# Point mutations in a minibinder against a NUDIX domain-containing protein

The target is a NUDIX domain-containing protein from Streptosporangiaceae.

Target sequence: MRHPTVAATGIRQRPPGEPSAVTETFAGSAGTLKQMITSRPTGRVILVDPADRALMFRFIPPDPWPRELAWHLPGGGIEPGESAVEAACREVYEETGFIITRQDLGEPVAVNEGGWSLQGSRYYTVHTYFFARVSTAEVSGSGDDGFGHRWWTATELDATTERVFPPGLAVLLKDLLQGARHEWPVTLDW

Starting minibinder sequence: SELQEIYDKFIIAANEEEKKEVLEEFREYLRREGNEKALELLRELRKRGYVKRIFKKVYAKVVLSQ

None of these binders has been made or assayed; all structures and binding effects are predictions.

## 1. Lys56→Phe

After Lys56→Phe, predicted affinity is far lower than that of the starting design, the current lead. Binder Lys56, in helix 4, only grazes target Glu95, Asp145 and Gly146, yet the mutant cannot be placed reliably on the target. Its positive charge may matter near these acidic residues even without close contact.

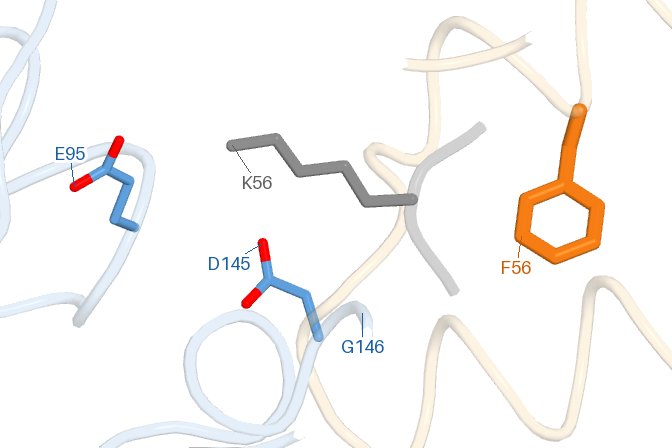
Lys56→Phe overlaid on the lead's pose near Glu95, Asp145 and Gly146, with the old side chain gray, the new one orange and target residues blue. Throughout, dashed lines are the polar contacts of just the one model drawn; the text follows the consensus of the predictions, so the two can differ.

## 2. Lys56→His

Lys56→His makes predicted binding much weaker. The lysine's light contacts with target Glu95, Asp145 and Gly146 give way to an uncertain binding mode. Histidine is polar but shorter and mostly neutral, which suggests that polarity alone cannot replace a flexible, positively charged side chain here.

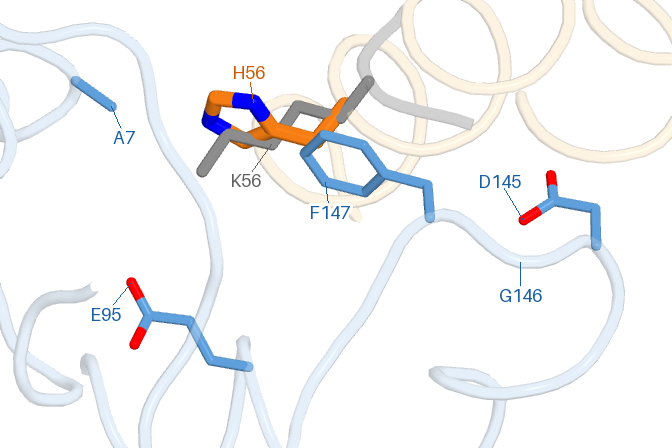
Lys56→His with target Ala7, Glu95, Asp145, Gly146 and Phe147.

## 3. Lys56→Glu

Computed affinity after Lys56→Glu is greatly reduced. The mutant has no dependable placement, and its carboxylate would face the acids of target Glu95 and Asp145. Repulsion may contribute, but loss of the positive charge is what this mutation shares with phenylalanine and histidine.

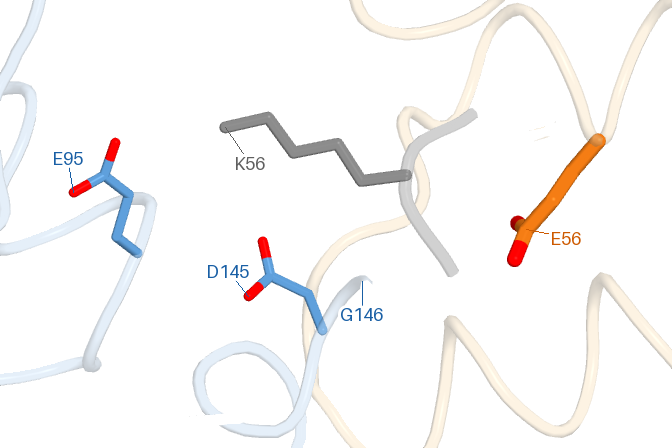
Lys56→Glu overlaid on the lead's pose near target Glu95, Asp145 and Gly146.

## 4. Gln4→Glu

Against the current lead, Gln4→Glu likely loses on predicted binding by a wide margin. Binder Gln4, in helix 1, merely brushes target Arg67. A glutamate might be expected to pair with that arginine, but the modelled complex becomes unreliable instead. The contacts do not explain the loss.

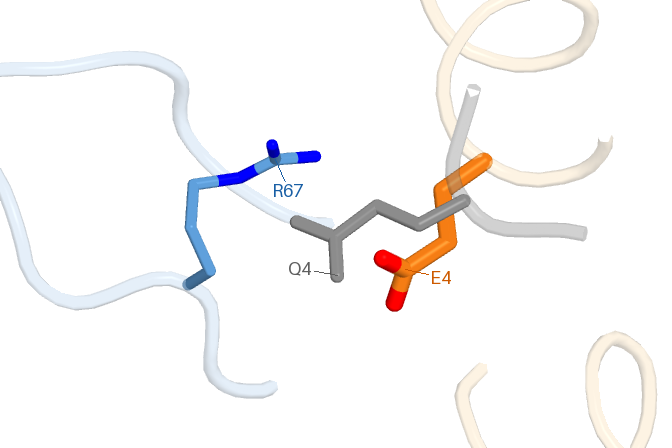
Gln4→Glu with target Arg67.

## 5. Tyr59→Met

The predicted affinity conferred by Tyr59→Met trails that of the current lead. Binder Tyr59, in helix 4, rests against Phe147 in a target loop, whereas methionine makes only glancing contact with it. Methionine is still hydrophobic, but a broad aromatic ring probably covers the phenylalanine better than a narrow, flexible chain.

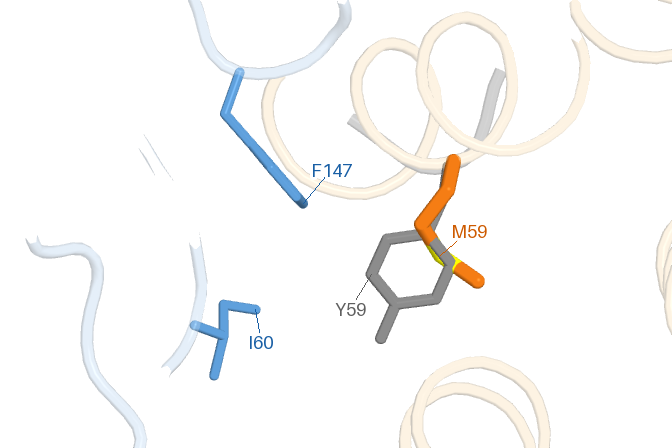
Tyr59→Met with target Ile60 and Phe147.

## 6. Asp8→Asn

After Asp8→Asn, modelled affinity is far lower. Binder Asp8, in helix 1, forms a salt bridge with target Arg67 and lies against Leu118 and Gln119; with asparagine, no trustworthy arrangement emerges. The two side chains are almost the same size, so the missing negative charge is the likely cause.

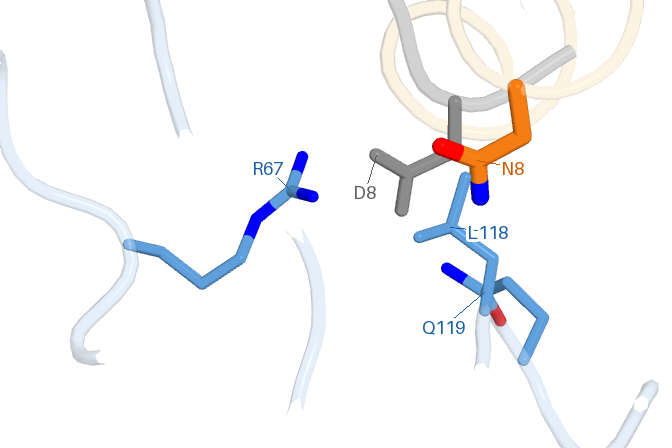
Asp8→Asn with target Arg67, Leu118 and Gln119.

## 7. Arg53→Val

Arg53→Val makes computed binding much weaker. Binder Arg53, in helix 4, lies against target Ser142, in a loop rich in glycine and aspartate. The mutant's position on the target is uncertain. Valine lacks the reach, charge and hydrogen-bond donors of arginine and is less suited to a helix, and any of these differences could contribute.

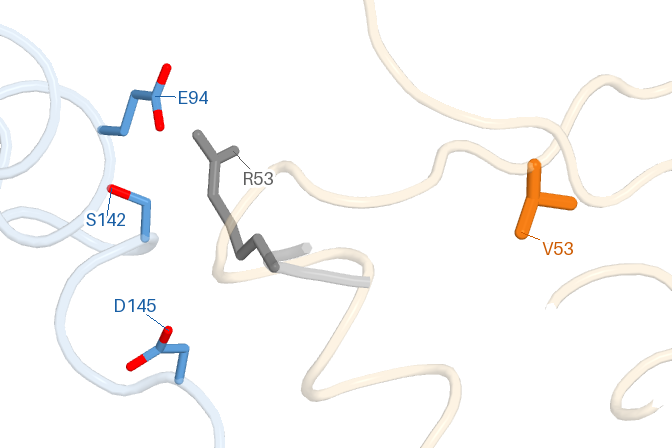
Arg53→Val overlaid on the lead's pose near target Glu94, Ser142 and Asp145.

## 8. Lys57→His

Predicted affinity after Lys57→His is sharply reduced. Binder Lys57, also in helix 4, leans on target Asp145 without forming a salt bridge. The histidine mutant yields no well-defined complex. Its rigid ring may fit poorly against this loop, although there are no reliable new contacts to confirm that.

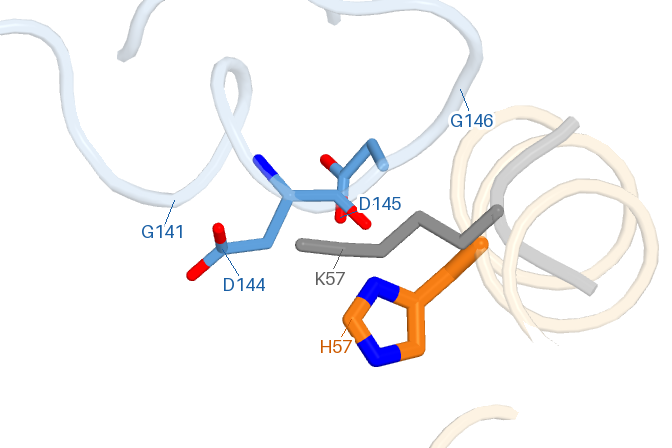
Lys57→His with target Gly141, Asp144, Asp145 and Gly146.

## 9. Ala60→Gly

Against the current lead, Ala60→Gly is predicted to lose heavily on binding. The methyl group of binder Ala60 fits against target Gly146 and Phe147, and without it the binder has no settled placement. Glycine probably leaves a gap in this close packing and may also loosen helix 4.

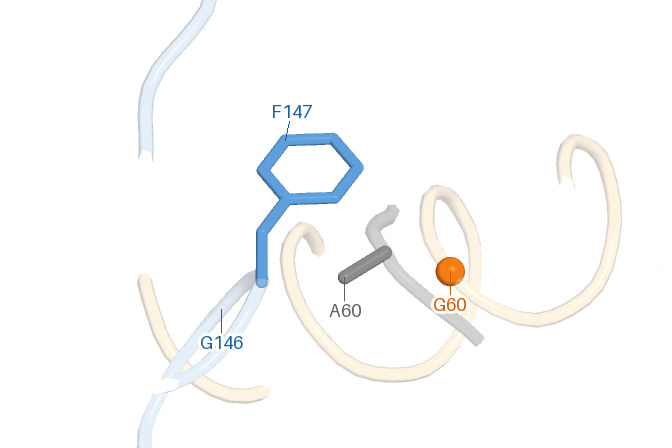
Ala60→Gly overlaid on the lead's pose near target Gly146 and Phe147.

## 10. Tyr59→Lys

The computed affinity conferred by Tyr59→Lys falls far below that of the current lead. The ring that contacts target Phe147 is removed, and the binding mode becomes doubtful. Lysine fares worse than methionine, plausibly because it both loses the aromatic surface and brings a charge to a nonpolar contact.

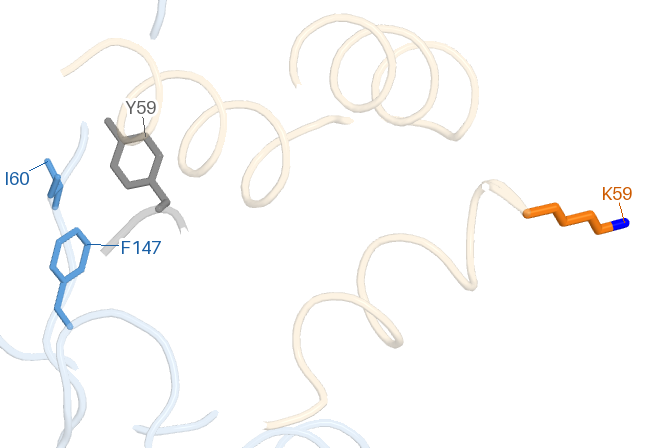
Tyr59→Lys overlaid on the lead's pose near target Ile60 and Phe147.

## 11. Lys57→Gly

After Lys57→Gly, expected affinity is much lower. No side chain remains to meet target Asp145, and the mutant cannot be positioned with any certainty. As at position 60, lost contact and a more flexible helix are both reasonable explanations. The starting design is still the lead.

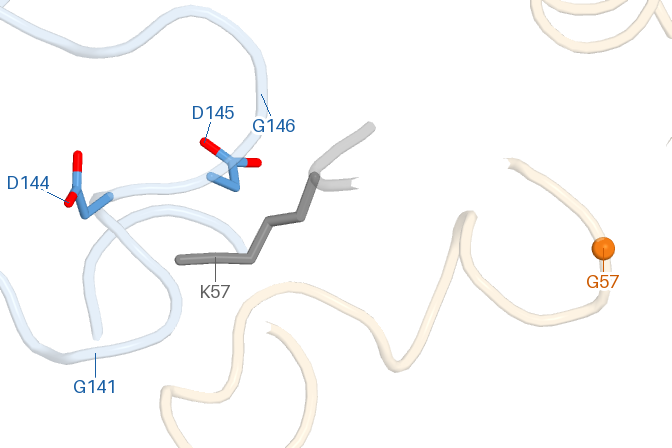
Lys57→Gly overlaid on the lead's pose near target Gly141, Asp144, Asp145 and Gly146.

## 12. Lys57→Thr

Lys57→Thr makes predicted binding stronger, and this mutant becomes the current lead. Where lysine leans on target Asp145, threonine sits against Asp144 and hydrogen-bonds to the backbone of Asp144 and Gly146. Elsewhere, binder Lys52 gains a hydrogen bond to the backbone of target Gly75.

Position 57 therefore does not seem to need a positive charge. A short side chain with a hydroxyl can apparently engage the loop's main chain in a way that bulky histidine and bare glycine cannot.

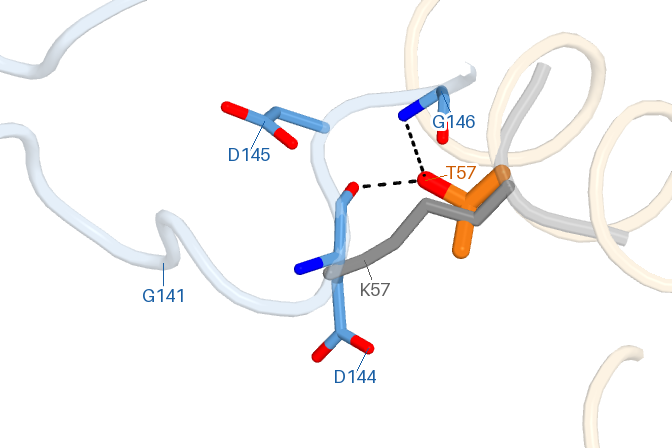
Lys57→Thr with target Gly141, Asp144, Asp145 and Gly146.

## 13. Gln4→Glu with Thr57

Modelled affinity after Gln4→Glu, now made in the Thr57 lead, is greatly reduced. Binder Gln4 still only skims target Arg67, and the glutamate mutant again lacks a credible placement. The contacts offer no explanation, but the repeat shows that the penalty persists with either lysine or threonine at position 57.

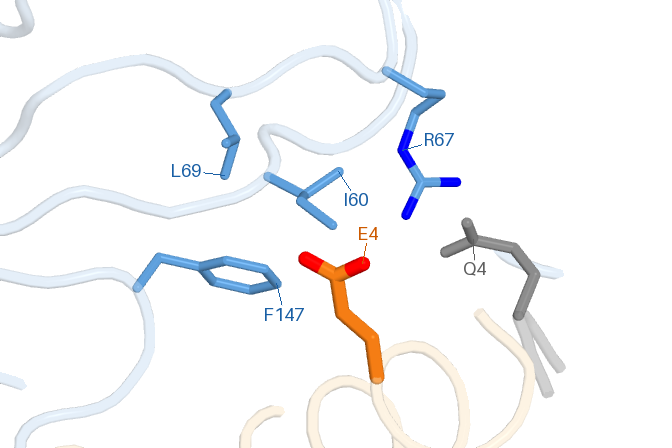
Gln4→Glu overlaid on the lead's pose near target Ile60, Arg67, Leu69 and Phe147.

## 14. Leu41→Lys

Against the current lead, Leu41→Lys likely wins on predicted binding. Binder Leu41, in helix 3, has no consistent contact with the target, whereas lysine forms a salt bridge with target Asp144. The gain probably comes from this charge pair, which adds a hold on the loop that Thr57 already engages. The lead now carries both Lys41 and Thr57.

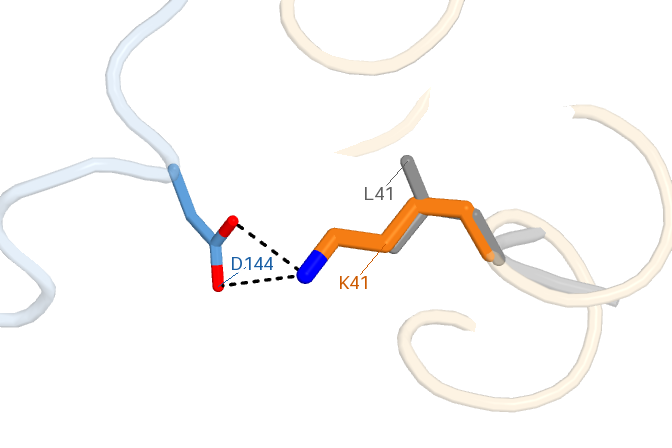
Leu41→Lys with target Asp144.

## 15. Lys56→Phe with Lys41 and Thr57

The predicted affinity conferred by Lys56→Phe lags far behind that of the current lead. Binder Lys56 now makes just a faint contact with target Gly146, yet phenylalanine again leaves the complex poorly defined. So little contact cannot account for the loss; longer-range attraction between lysine and the acidic surface remains a possible explanation.

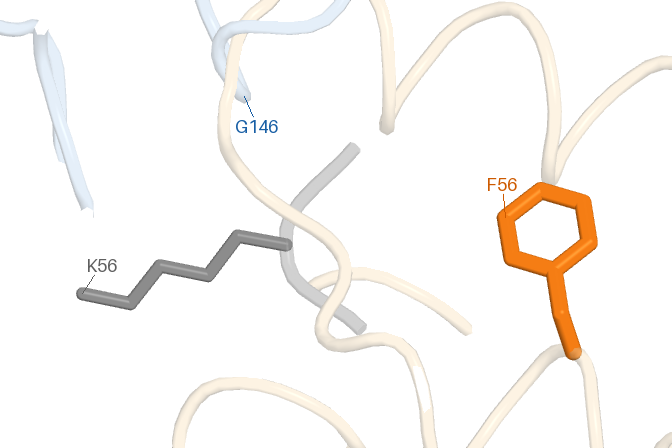
Lys56→Phe overlaid on the lead's pose near target Gly146.

## 16. Arg53→Lys

After Arg53→Lys, computed affinity is about the same, and the lead keeps its arginine. In this background, binder Arg53 hydrogen-bonds to the backbone of target Glu94, Glu95, Ser140, Gly141 and Asp144. Lysine retains only the bonds to Glu95 and Ser140. Together with the valine result, this suggests that a long, positively charged donor matters more than the full arginine network.

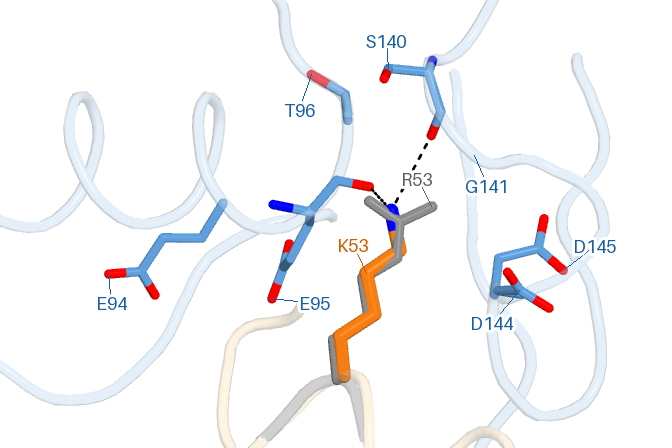
Arg53→Lys with target Glu94, Glu95, Thr96, Ser140, Gly141, Asp144 and Asp145.

## The final design

The best design carries Leu41→Lys and Lys57→Thr. It is predicted to bind far more strongly than the starting design, and its interface is modelled with confidence.

Final sequence: SELQEIYDKFIIAANEEEKKEVLEEFREYLRREGNEKALEKLRELRKRGYVKRIFKTVYAKVVLSQ

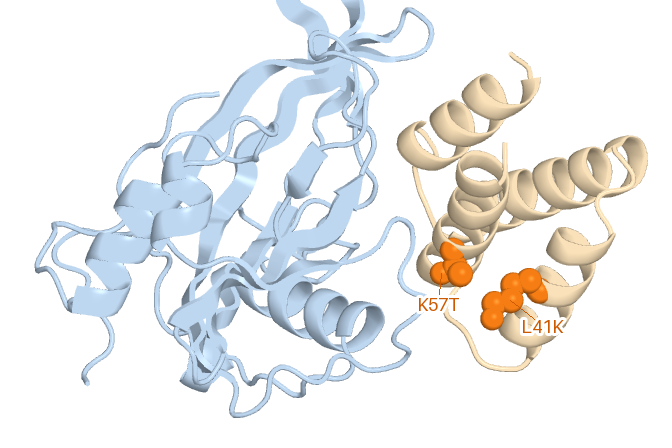
The whole final complex, with the target pale blue, the binder pale orange and the side chains that differ from the start shown as orange spheres.

## What the predictions favor for this target

Along the acidic target surface formed by Glu91, Glu94, Glu95 and the loop around Asp144, the predictions favor positive charges and hydrogen-bond donors. Binder Lys41 pairs with Asp144, and Lys52 with Glu91 and Glu95. Position 53 accepts arginine or lysine, position 56 prefers lysine despite little direct contact, and position 57 does best with threonine, which reaches the loop backbone.

At target Phe147, they favor close nonpolar packing, with an aromatic ring at binder position 59 and a methyl group at 60. Binder Val63 and Leu64, which were not varied, complete this patch.

On helix 1, they favor a negative charge at position 8, facing target Arg67, and glutamine over glutamate at position 4. Binder Tyr7 meets target Ile60, while Ile11 and Ile12 together cover Trp116, Leu118 and Tyr123, although these contacts were not probed by mutation.

The changes to avoid are glycine at binder positions 57 or 60, histidine at 57, valine at 53, loss of the ring at 59, and loss of the charge at 8 or 56. Light contact is no guarantee that a position is free to change, since positions 4 and 56 hardly meet the target yet every substitution tried there carries a large predicted penalty.